Engineer: What surface does this nanobody cover on its target, the bacterial addiction module toxin RelE?

The target sequence: MFTVEYSKPARKALKAMPRNSAKLIFEKIEALAVDPFAANNNVRKLTQHPGYRLRVGDWRVVYLVQEEALLIAVVRIASRGDVYQ

The starting nanobody: EVQLVESGGGLVQPGGSLRLSCAASGFTFSEYWMYWVRQAPGKGLEWVATILPKPSNKYYVDSVKGRFTISRDNAKKSLYLQMNSLRAEDTAVYYCARLRDDGRDFDVEILGSLYRGQGTLVTVSS

This is the structural model for those sequences.
């Protein structure tokens, strides 16, 4: 089972989004941590970066996997429609 | 103001070594994930290596594993790339980079969401 570490931008995003969205993202990341390599239609390997993207509704979670440390490092979380003011 | 200043590039023979440095200012360096990215002549931007705030957490593109070592000194706000066993295909402008979090348009492609310095040219040629 992998442990999960969140970057500062990812923690900031989780604090700023609606509670329902954050709860769902946490649940999906916990499921991912059981086996990050299991088949998952919502996961895609990134093409020009080491890591993966997890889709959760309108949200995207970018993360890295370090197998030796059993670590998932969440790089950032964003929505396609997010516009900062 | 976020500033990243790369140095240490130059001309080197195949099989040689170079050490790149990056001086960072304008942000709390120790809290940010840092990147080396490169751009070969006429090519797109390529990710090379990433280091997390805990310096033992490092990631590399497959083509440089075992040859390049990323490191950081949080006290000196400095990022490094030790490049050994250099090859002609490593020729590129190398950029020190940090992820943006200033509220601009976010793209899921990480390379479009980075602050970069001016770059330092590495030429590997016999």
């Amino acid at each position: 089972m992998f442990t999960v570490e969140y970057s500062k931008p990812a923690r900031k995003a989780l604090k700023a989004m609606p509670r329902n969205s954050a709860k769902l993202i946490f649940e999906k990341i916990e499921a991912l941590a059981v086996d990050p390599f299991a088949a998952n239609n919502n996961v895609r390997k990134l093409t020009q970066h080491p890591g993966y993207r997890l889709r959760v509704g309108d949200w995207r979670v970018v993360y890295l996997v370090q197998e030796e440390a059993l670590l998932i490092a969440v790089v950032r979380i964003a929505s396609r429609g997010d516009v900062y003011q | 103001e976020v500033q990243l200043v790369e140095s240490g590039g130059g001309l080197v023979q195949p099989g040689g070594s170079l050490r790149l440095s990056c001086a960072a200012s304008g942000f709390t360096f120790s809290e940010y994930w840092m990147y080396w990215v490169r751009q070969a002549p006429g090519k797109g931007l390529e990710w090379v290596a990433t280091i997390l705030p805990k310096p033992s957490n490092k990631y590399y593109v497959d083509s440089v594993k075992g040859r390049f070592t990323i490191s950081r000194d949080n006290a000196k706000k400095s990022l490094y790339l030790q490049m050994n066993s250099l090859r002609a295909e490593d020729t590129a402008v190398y950029y020190c980079a940090r992820l943006r979090d200033d509220g601009r348009d976010f793209d899921v492609e990480i390379l479009g969401s980075l602050y970069r310095g001016q770059g330092t040219l590495v030429t590997v040629s016999s």

Analyst: It covers a set of strands bearing the target's hydrophobic Val62, Leu64, Ala73 and Val75, along with the charged Arg60 and Arg76. A target helix adds Lys8 and Pro9, and a loop adds His49 and Pro50. Numbering runs sequentially along each chain, not by an antibody scheme. All structures and binding outcomes here are computed, not measured in a laboratory. Each round mutates the reference, meaning the best design so far, and is compared with it.

Engineer: Is Asn57Ser with Phe106His a neutral change as far as binding goes?

Analyst: Yes, it is predicted to be about neutral. In CDR2, Asn57 grazes target Gln66 and Leu71, while serine grazes only Leu71. In CDR3, Phe106 rests against target Arg76 and Ala78, while histidine lies against Gly81 instead. The starting design remains the reference.

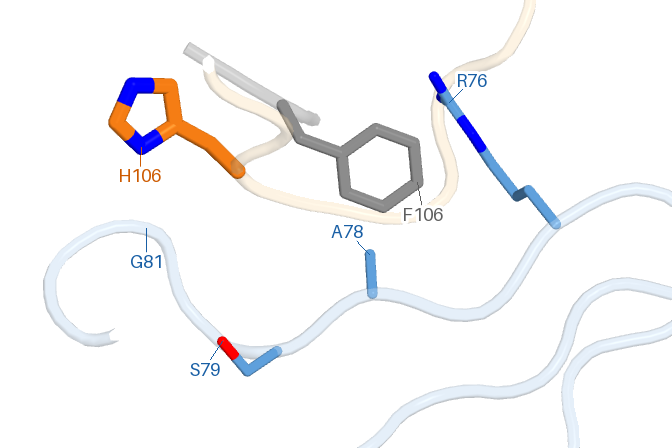
Phe106His near target Arg76, Ala78, Ser79 and Gly81, with the old side chain gray, the new one orange and target residues blue. These views use one predicted model apiece and draw its polar contacts as dashes; the discussion ignores those that don't recur across predictions.

Engineer: Does Gly103Asp compromise recognition of the target?

Analyst: No, predicted recognition is essentially unaffected. This CDR3 position trades a faint contact with target Tyr84 for faint ones with Ala13 and Arg76, forming no salt bridge. Binder Phe106 picks up target Ser79 and Gly81, but the reference stays.

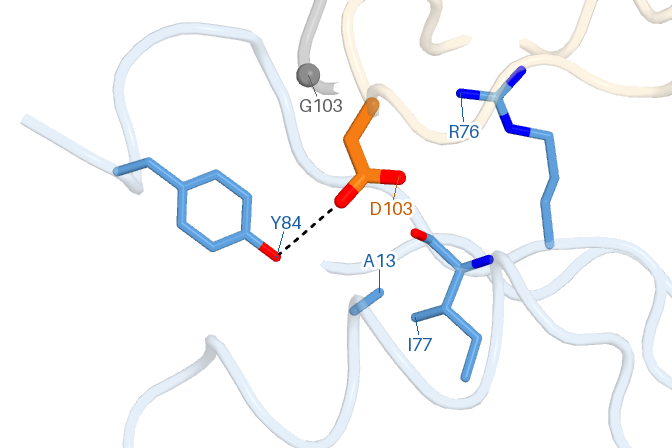
Gly103Asp, with the old binder laid onto the new pose, near target Ala13, Arg76, Ile77 and Tyr84.

Engineer: Summarise the binding consequence of Glu31Ser.

Analyst: Essentially unaltered binding is predicted, so it is not kept. Glu31 in CDR1 forms a salt bridge with target Lys8, which serine hardly reaches. That charge pair seems to add little, as is common where water competes for both partners.

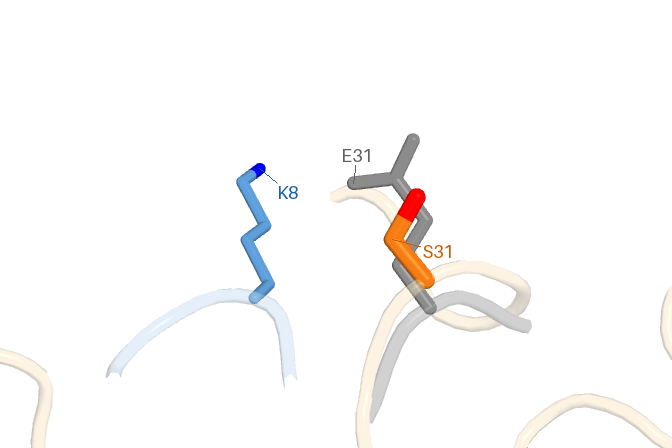
Glu31Ser beside target Lys8.

Engineer: Would Asn57Ser with Leu99Lys hurt how this binder sticks?

Analyst: Yes, it's predicted to hurt. Leu99 in CDR3 originally leans on target Arg76, but the variant cannot be placed reliably, so its contacts are unknown. Asn57Ser is tolerated in the earlier pair, which casts suspicion on a positive lysine beside a positive arginine, without isolating it.

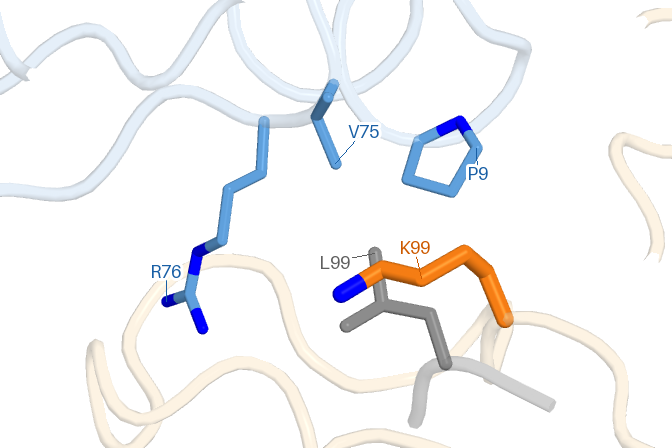
Leu99Lys near target Pro9, Val75 and Arg76.

Engineer: Is Trp33Phe neutral for binding?

Analyst: No, it's predicted to be beneficial. Tryptophan in CDR1 spreads over target Ser7, Leu64, Ala73, Val74 and Val75, while phenylalanine keeps Ser7, Ala73 and Val75. The contacts alone don't explain the gain, though the smaller ring may seat more easily on these strands. This becomes the reference.

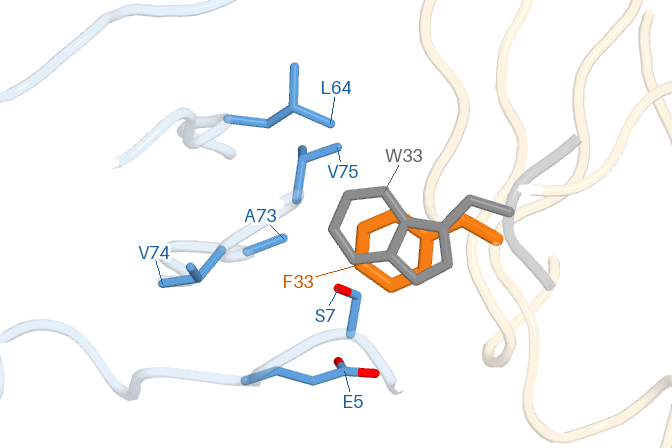
Trp33Phe among target Glu5, Ser7, Leu64, Ala73, Val74 and Val75.

Engineer: Does Val108Ile compromise recognition?

Analyst: No, modelled recognition stays about the same. Valine in CDR3 sits against target Arg60, and isoleucine, one carbon larger, also reaches Val62. There appears to be room for the extra bulk but little reward, so valine stays.

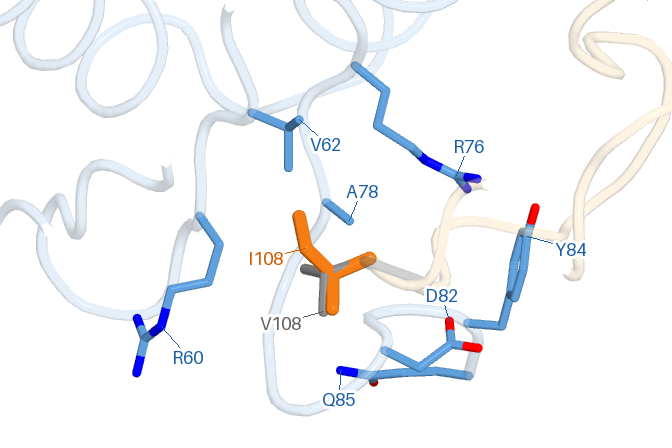
Val108Ile with target Arg60, Val62, Arg76, Ala78, Asp82, Tyr84 and Gln85.

Engineer: Summarise what Tyr59Phe with Asp102Glu does to binding.

Analyst: Enhanced binding is predicted, and both mutations enter the reference. Without its hydroxyl, the CDR2 ring leaves target Pro50, keeps Leu64, Val65 and Gln66, and adds the nonpolar Leu71 and Ala73. In CDR3, Asp102 has no stable partner, whereas Glu102 hydrogen-bonds through its backbone to target Arg76.

The pose shifts too. Binder Leu99 and the Arg100 backbone engage target Arg76 in place of binder Ile110 and Ser113, and binder Leu111 replaces Trp47 against target His49. Neither mutation can take the credit alone.

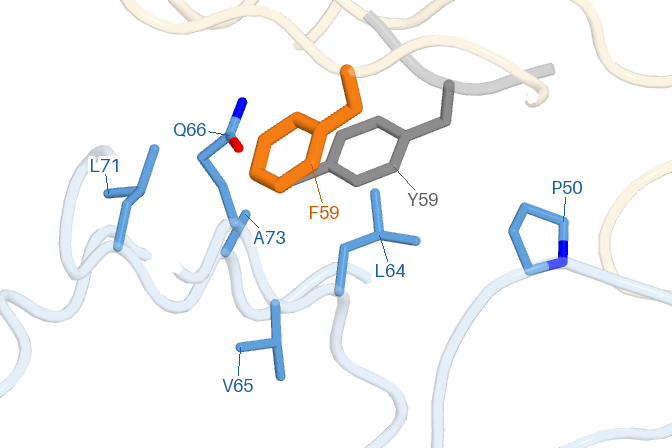
Tyr59Phe among target Pro50, Leu64, Val65, Gln66, Leu71 and Ala73.

Engineer: Would Phe33Ala with Arg104Trp hurt the binder's hold?

Analyst: Yes, it's predicted to hurt badly. Phe33 covers target Tyr6, Ser7 and Ala73, while alanine only brushes Val75. In CDR3, tryptophan settles against target Val62, Arg76 and Ala78, where arginine makes only glancing contacts. The binder shifts, and its Tyr32, Leu52 and Asn57 lose their packing. Removing the ring plausibly leaves a gap, but the bulky tryptophan could also displace the binder. Neither is kept.

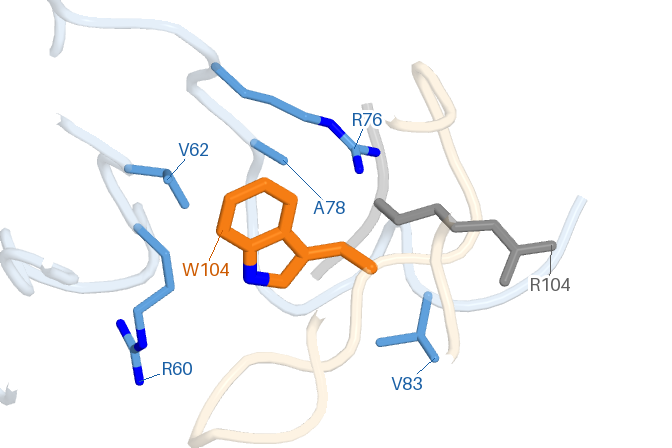
Arg104Trp near target Arg60, Val62, Arg76, Ala78 and Val83.

Engineer: Is Tyr32Asp a neutral change?

Analyst: No, it's computed to be detrimental. The CDR1 tyrosine lies along target Lys8, which aspartate scarcely reaches despite its complementary charge. Binder Leu99 and Arg100 also lose target Arg76, and binder Leu111 loses target His49. A ring against the lysine seems more useful here than a short acid nearby.

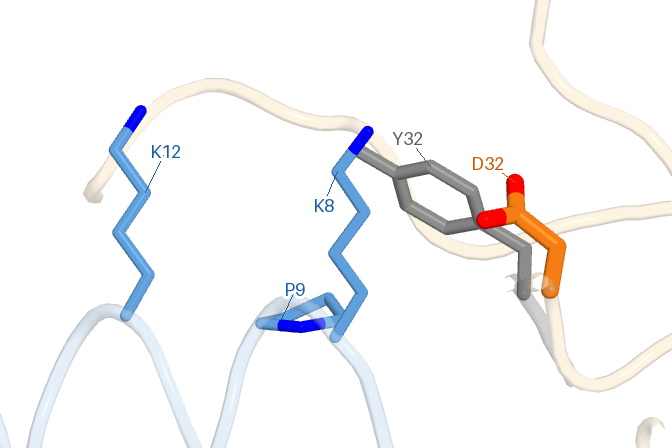
Tyr32Asp beside target Lys8, Pro9 and Lys12.

Engineer: Does Leu99Asn compromise recognition of RelE?

Analyst: Yes, recognition is predicted to suffer. Leucine spans target Pro9, Val75 and Arg76. Asparagine, similar in size but polar, keeps only Pro9, and the hydrogen bond from binder Arg100's backbone to target Arg76 disappears. This suggests a need for a hydrophobic side chain, consistent with the lysine variant.

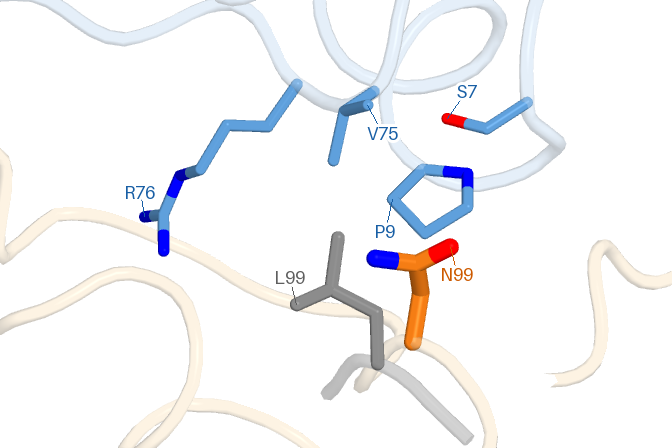
Leu99Asn among target Ser7, Pro9, Val75 and Arg76.

Engineer: What is the binding consequence of Glu31Asp with Gly103Gln?

Analyst: Little change is predicted. Aspartate preserves the salt bridge to target Lys8, and glutamine hydrogen-bonds to target Arg76 while binder Arg100 loses its own bond there. Binder Trp47 replaces Leu111 at target His49. The exchanges may cancel out, and the reference stands.

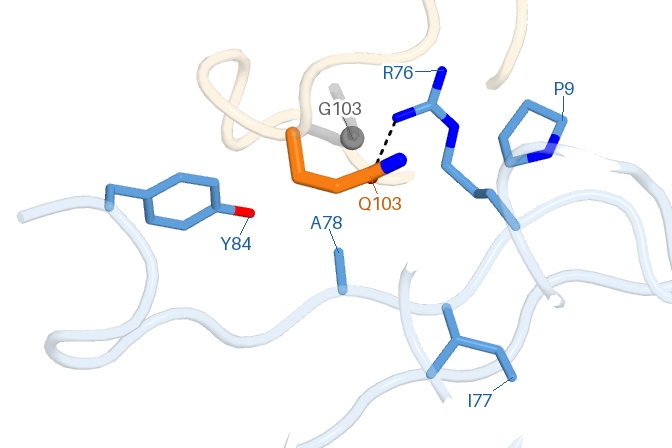
Gly103Gln near target Pro9, Arg76, Ile77, Ala78 and Tyr84.

Engineer: Would Thr50Ser hurt how the binder sticks?

Analyst: Yes, it's expected to hurt. Threonine in CDR2 presses against target Leu64, while serine, lacking its methyl group, only skims it. Binder Trp47 again replaces Leu111 at target His49. That methyl probably fills a small space against the hydrophobic strand.

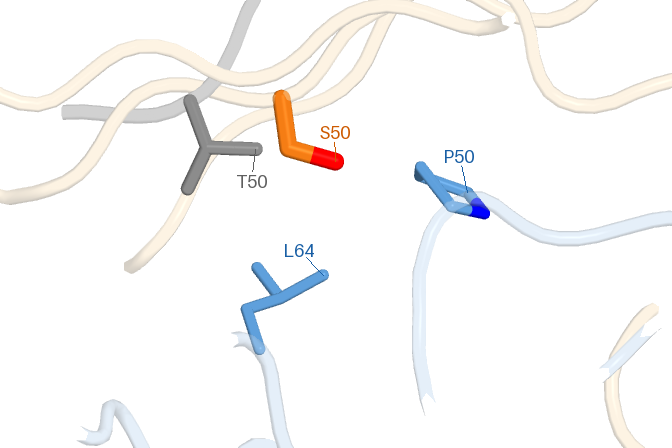
Thr50Ser beside target Pro50 and Leu64.

Engineer: Is Asp101Tyr with Ile110Ser neutral as far as binding goes?

Analyst: No, this CDR3 pair is predicted to be detrimental. Tyrosine gives up aspartate's salt bridge to target Lys12, although it contacts Pro9, Lys12 and Ala13 and hydrogen-bonds to the Ala13 backbone. Serine loses isoleucine's packing against target His49 and Val75. Binder Asp105 gains a salt bridge to target Arg76, and binder Glu109 meets target Leu46, apparently without making up the loss. Either mutation could be responsible.

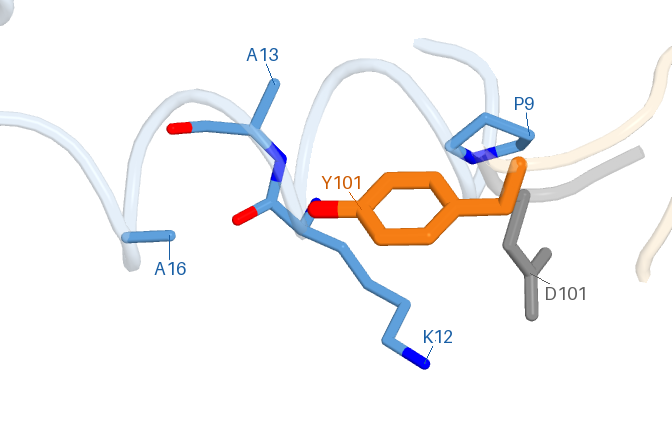
Asp101Tyr near target Pro9, Lys12, Ala13 and Ala16.

Engineer: Does Leu52Ser compromise recognition?

Analyst: Yes, modelled recognition is compromised. This CDR2 leucine rests on target Glu5 and Ala73, whereas serine finds no lasting contact. The pose shifts, with binder Phe33 leaving target Tyr6 and gaining Leu64, while binder Tyr32 and Thr50 lose their packing. Leucine's bulk may help hold its neighbours in place.

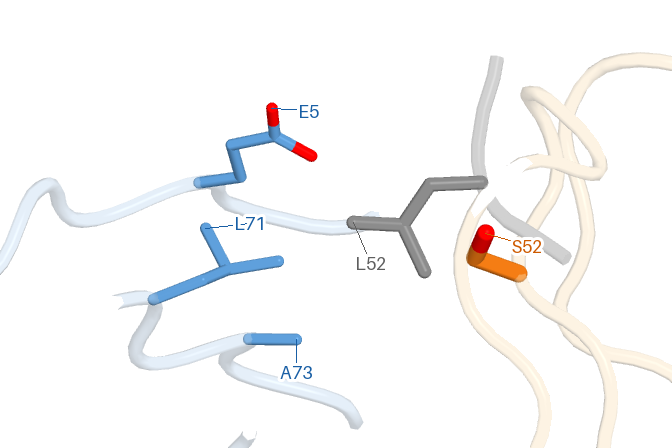
Leu52Ser beside target Glu5, Leu71 and Ala73.

Engineer: Summarise the binding consequence of Gly103Ala.

Analyst: Enhanced binding is predicted, making this the reference. Glycine only grazes target Arg76, Ala78 and Asp82, while alanine nestles against Arg76. Binder Lys58 loses a backbone hydrogen bond to target Gln66. The added methyl may both supply packing and restrain a flexible loop.

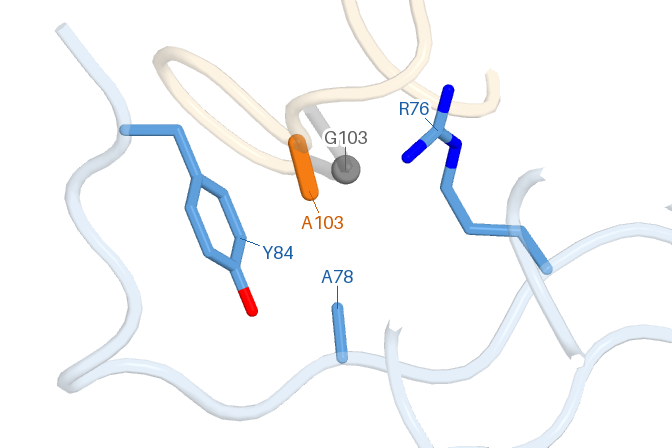
Gly103Ala near target Arg76, Ala78 and Tyr84.

Engineer: Would Ala103Leu hurt the binder's hold on the target?

Analyst: Yes, a large loss is predicted. Leucine contacts target Ala13 instead of Arg76. Binder Ser113 gains a hydrogen bond to that arginine, but binder Leu99 and Arg100 let go of it, and binder Asp101 loses packing against target Lys12. A bulky, branched hydrophobe seems unable to occupy alanine's place without rearranging the loop.

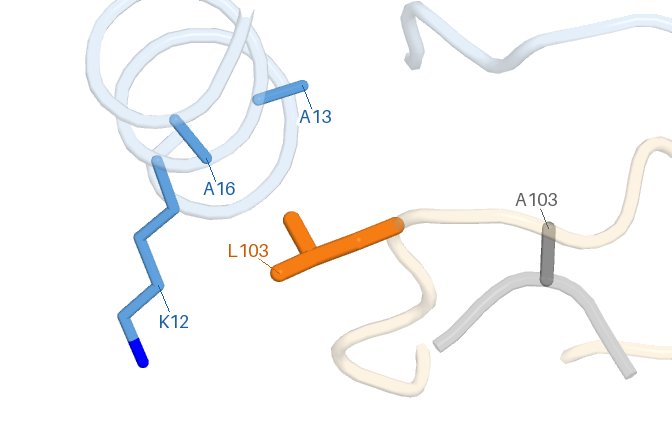
Ala103Leu, with the old binder laid onto the new pose, near target Lys12, Ala13 and Ala16.

Engineer: Is Tyr32His neutral for binding?

Analyst: No, it's predicted to be detrimental. Tyrosine now covers target Lys8 and Pro9, while histidine keeps only Lys8. Taken with the aspartate result, this suggests that the start of the target helix favors a broad aromatic partner.

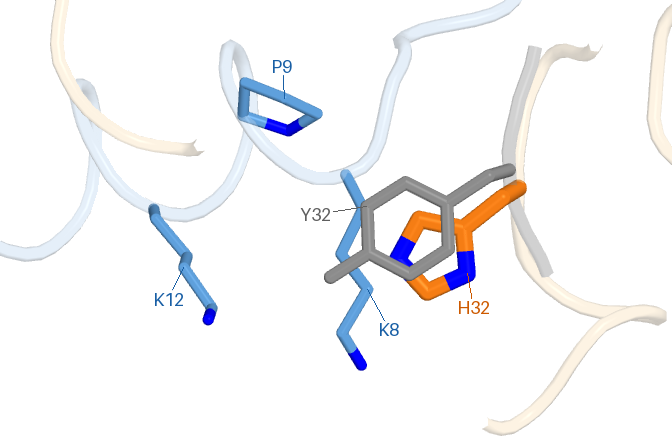
Tyr32His beside target Lys8, Pro9 and Lys12.

Engineer: Does Glu102Asp compromise recognition of the target?

Analyst: Yes, predicted recognition weakens. Glutamate only brushes target Arg76 and Tyr84, yet with the shorter aspartate those contacts fade, and binder Arg100 and Ala103 lose target Arg76 too. This reversal supports a contribution from Glu102 itself, perhaps through loop shape, since the charge is unchanged.

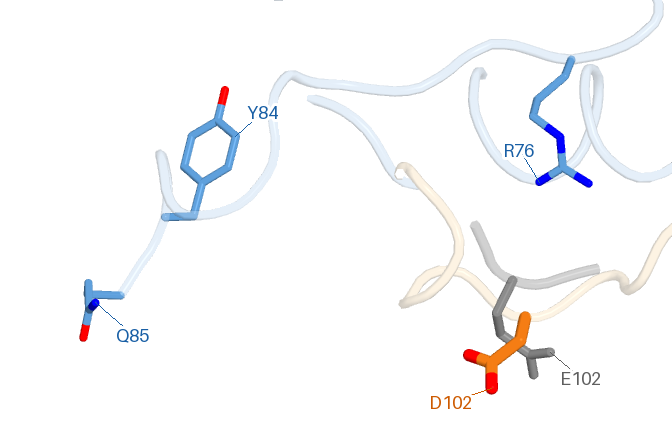
Glu102Asp near target Arg76, Tyr84 and Gln85.

Engineer: Summarise what Thr50Tyr with Ala103His means for binding.

Analyst: Greatly reduced binding is predicted. Tyrosine still contacts target Leu64 and histidine still contacts target Arg76, but binder Phe59 loses Leu64. Binder Lys58 and Ser113 gain hydrogen bonds to target Gln66 and Arg76, respectively. These contacts don't explain so large a drop, though crowding by either larger side chain is plausible.

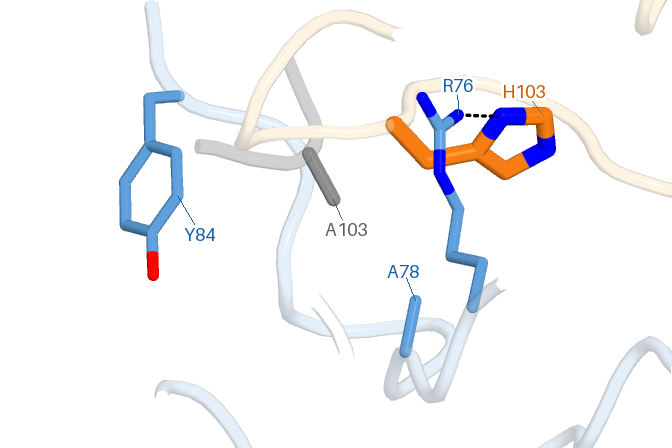
Ala103His near target Arg76, Ala78 and Tyr84.

Engineer: Which design comes out best overall?

Analyst: The one carrying Trp33Phe, Tyr59Phe, Asp102Glu and Gly103Ala. It is predicted to bind far better than the start, with a confidently modelled interface.

Its sequence: EVQLVESGGGLVQPGGSLRLSCAASGFTFSEYFMYWVRQAPGKGLEWVATILPKPSNKFYVDSVKGRFTISRDNAKKSLYLQMNSLRAEDTAVYYCARLRDEARDFDVEILGSLYRGQGTLVTVSS

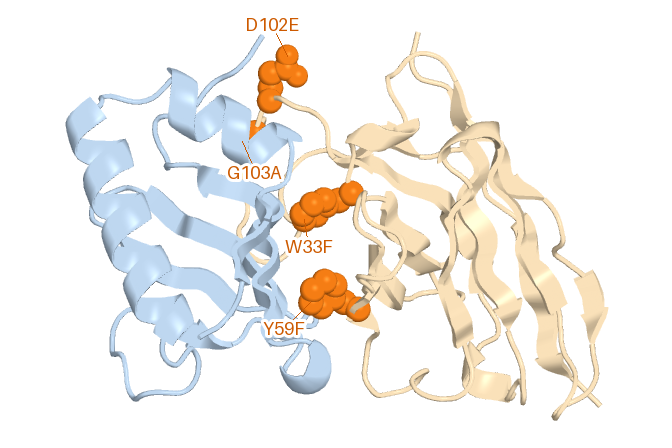
The whole final complex, with the target pale blue, the binder pale orange and side chains that differ from the start as orange spheres.

Engineer: What does this target want from a binder?

Analyst: The predictions favor closely fitted nonpolar groups over its strands. Binder Phe33, Thr50, Leu52 and Phe59 cover the patch around target Leu64, Leu71, Ala73 and Val75. Phenylalanine does better than tryptophan at 33, while its benefit at 59 is never isolated. At the helix, they favor binder Tyr32 against target Lys8 and Pro9. Binder Asp101 pairs with target Lys12 and may be worth keeping, whereas the salt bridge from binder Glu31 looks dispensable.

Around target Arg76, they favor a CDR3 with hydrophobic Leu99, the longer acid Glu102 and compact Ala103. The backbone hydrogen bond from binder Arg100 disappears in several weaker variants, but also in a neutral one, so it is not the whole explanation. Binder Phe106 and Val108 tolerate the substitutions tried. Binder Trp47 and Glu109 contact the target loop from Leu46 to Pro50, though no round tests them.

The predictions argue against serine at binder positions 50 and 52, smaller replacements for Tyr32, polar residues at 99 and leucine at 103. The pairs Phe33Ala with Arg104Trp, Asp101Tyr with Ile110Ser, and Thr50Tyr with Ala103His also fare poorly. On this surface, a single carbon more or less can change predicted binding, and a new contact is no guarantee of a gain.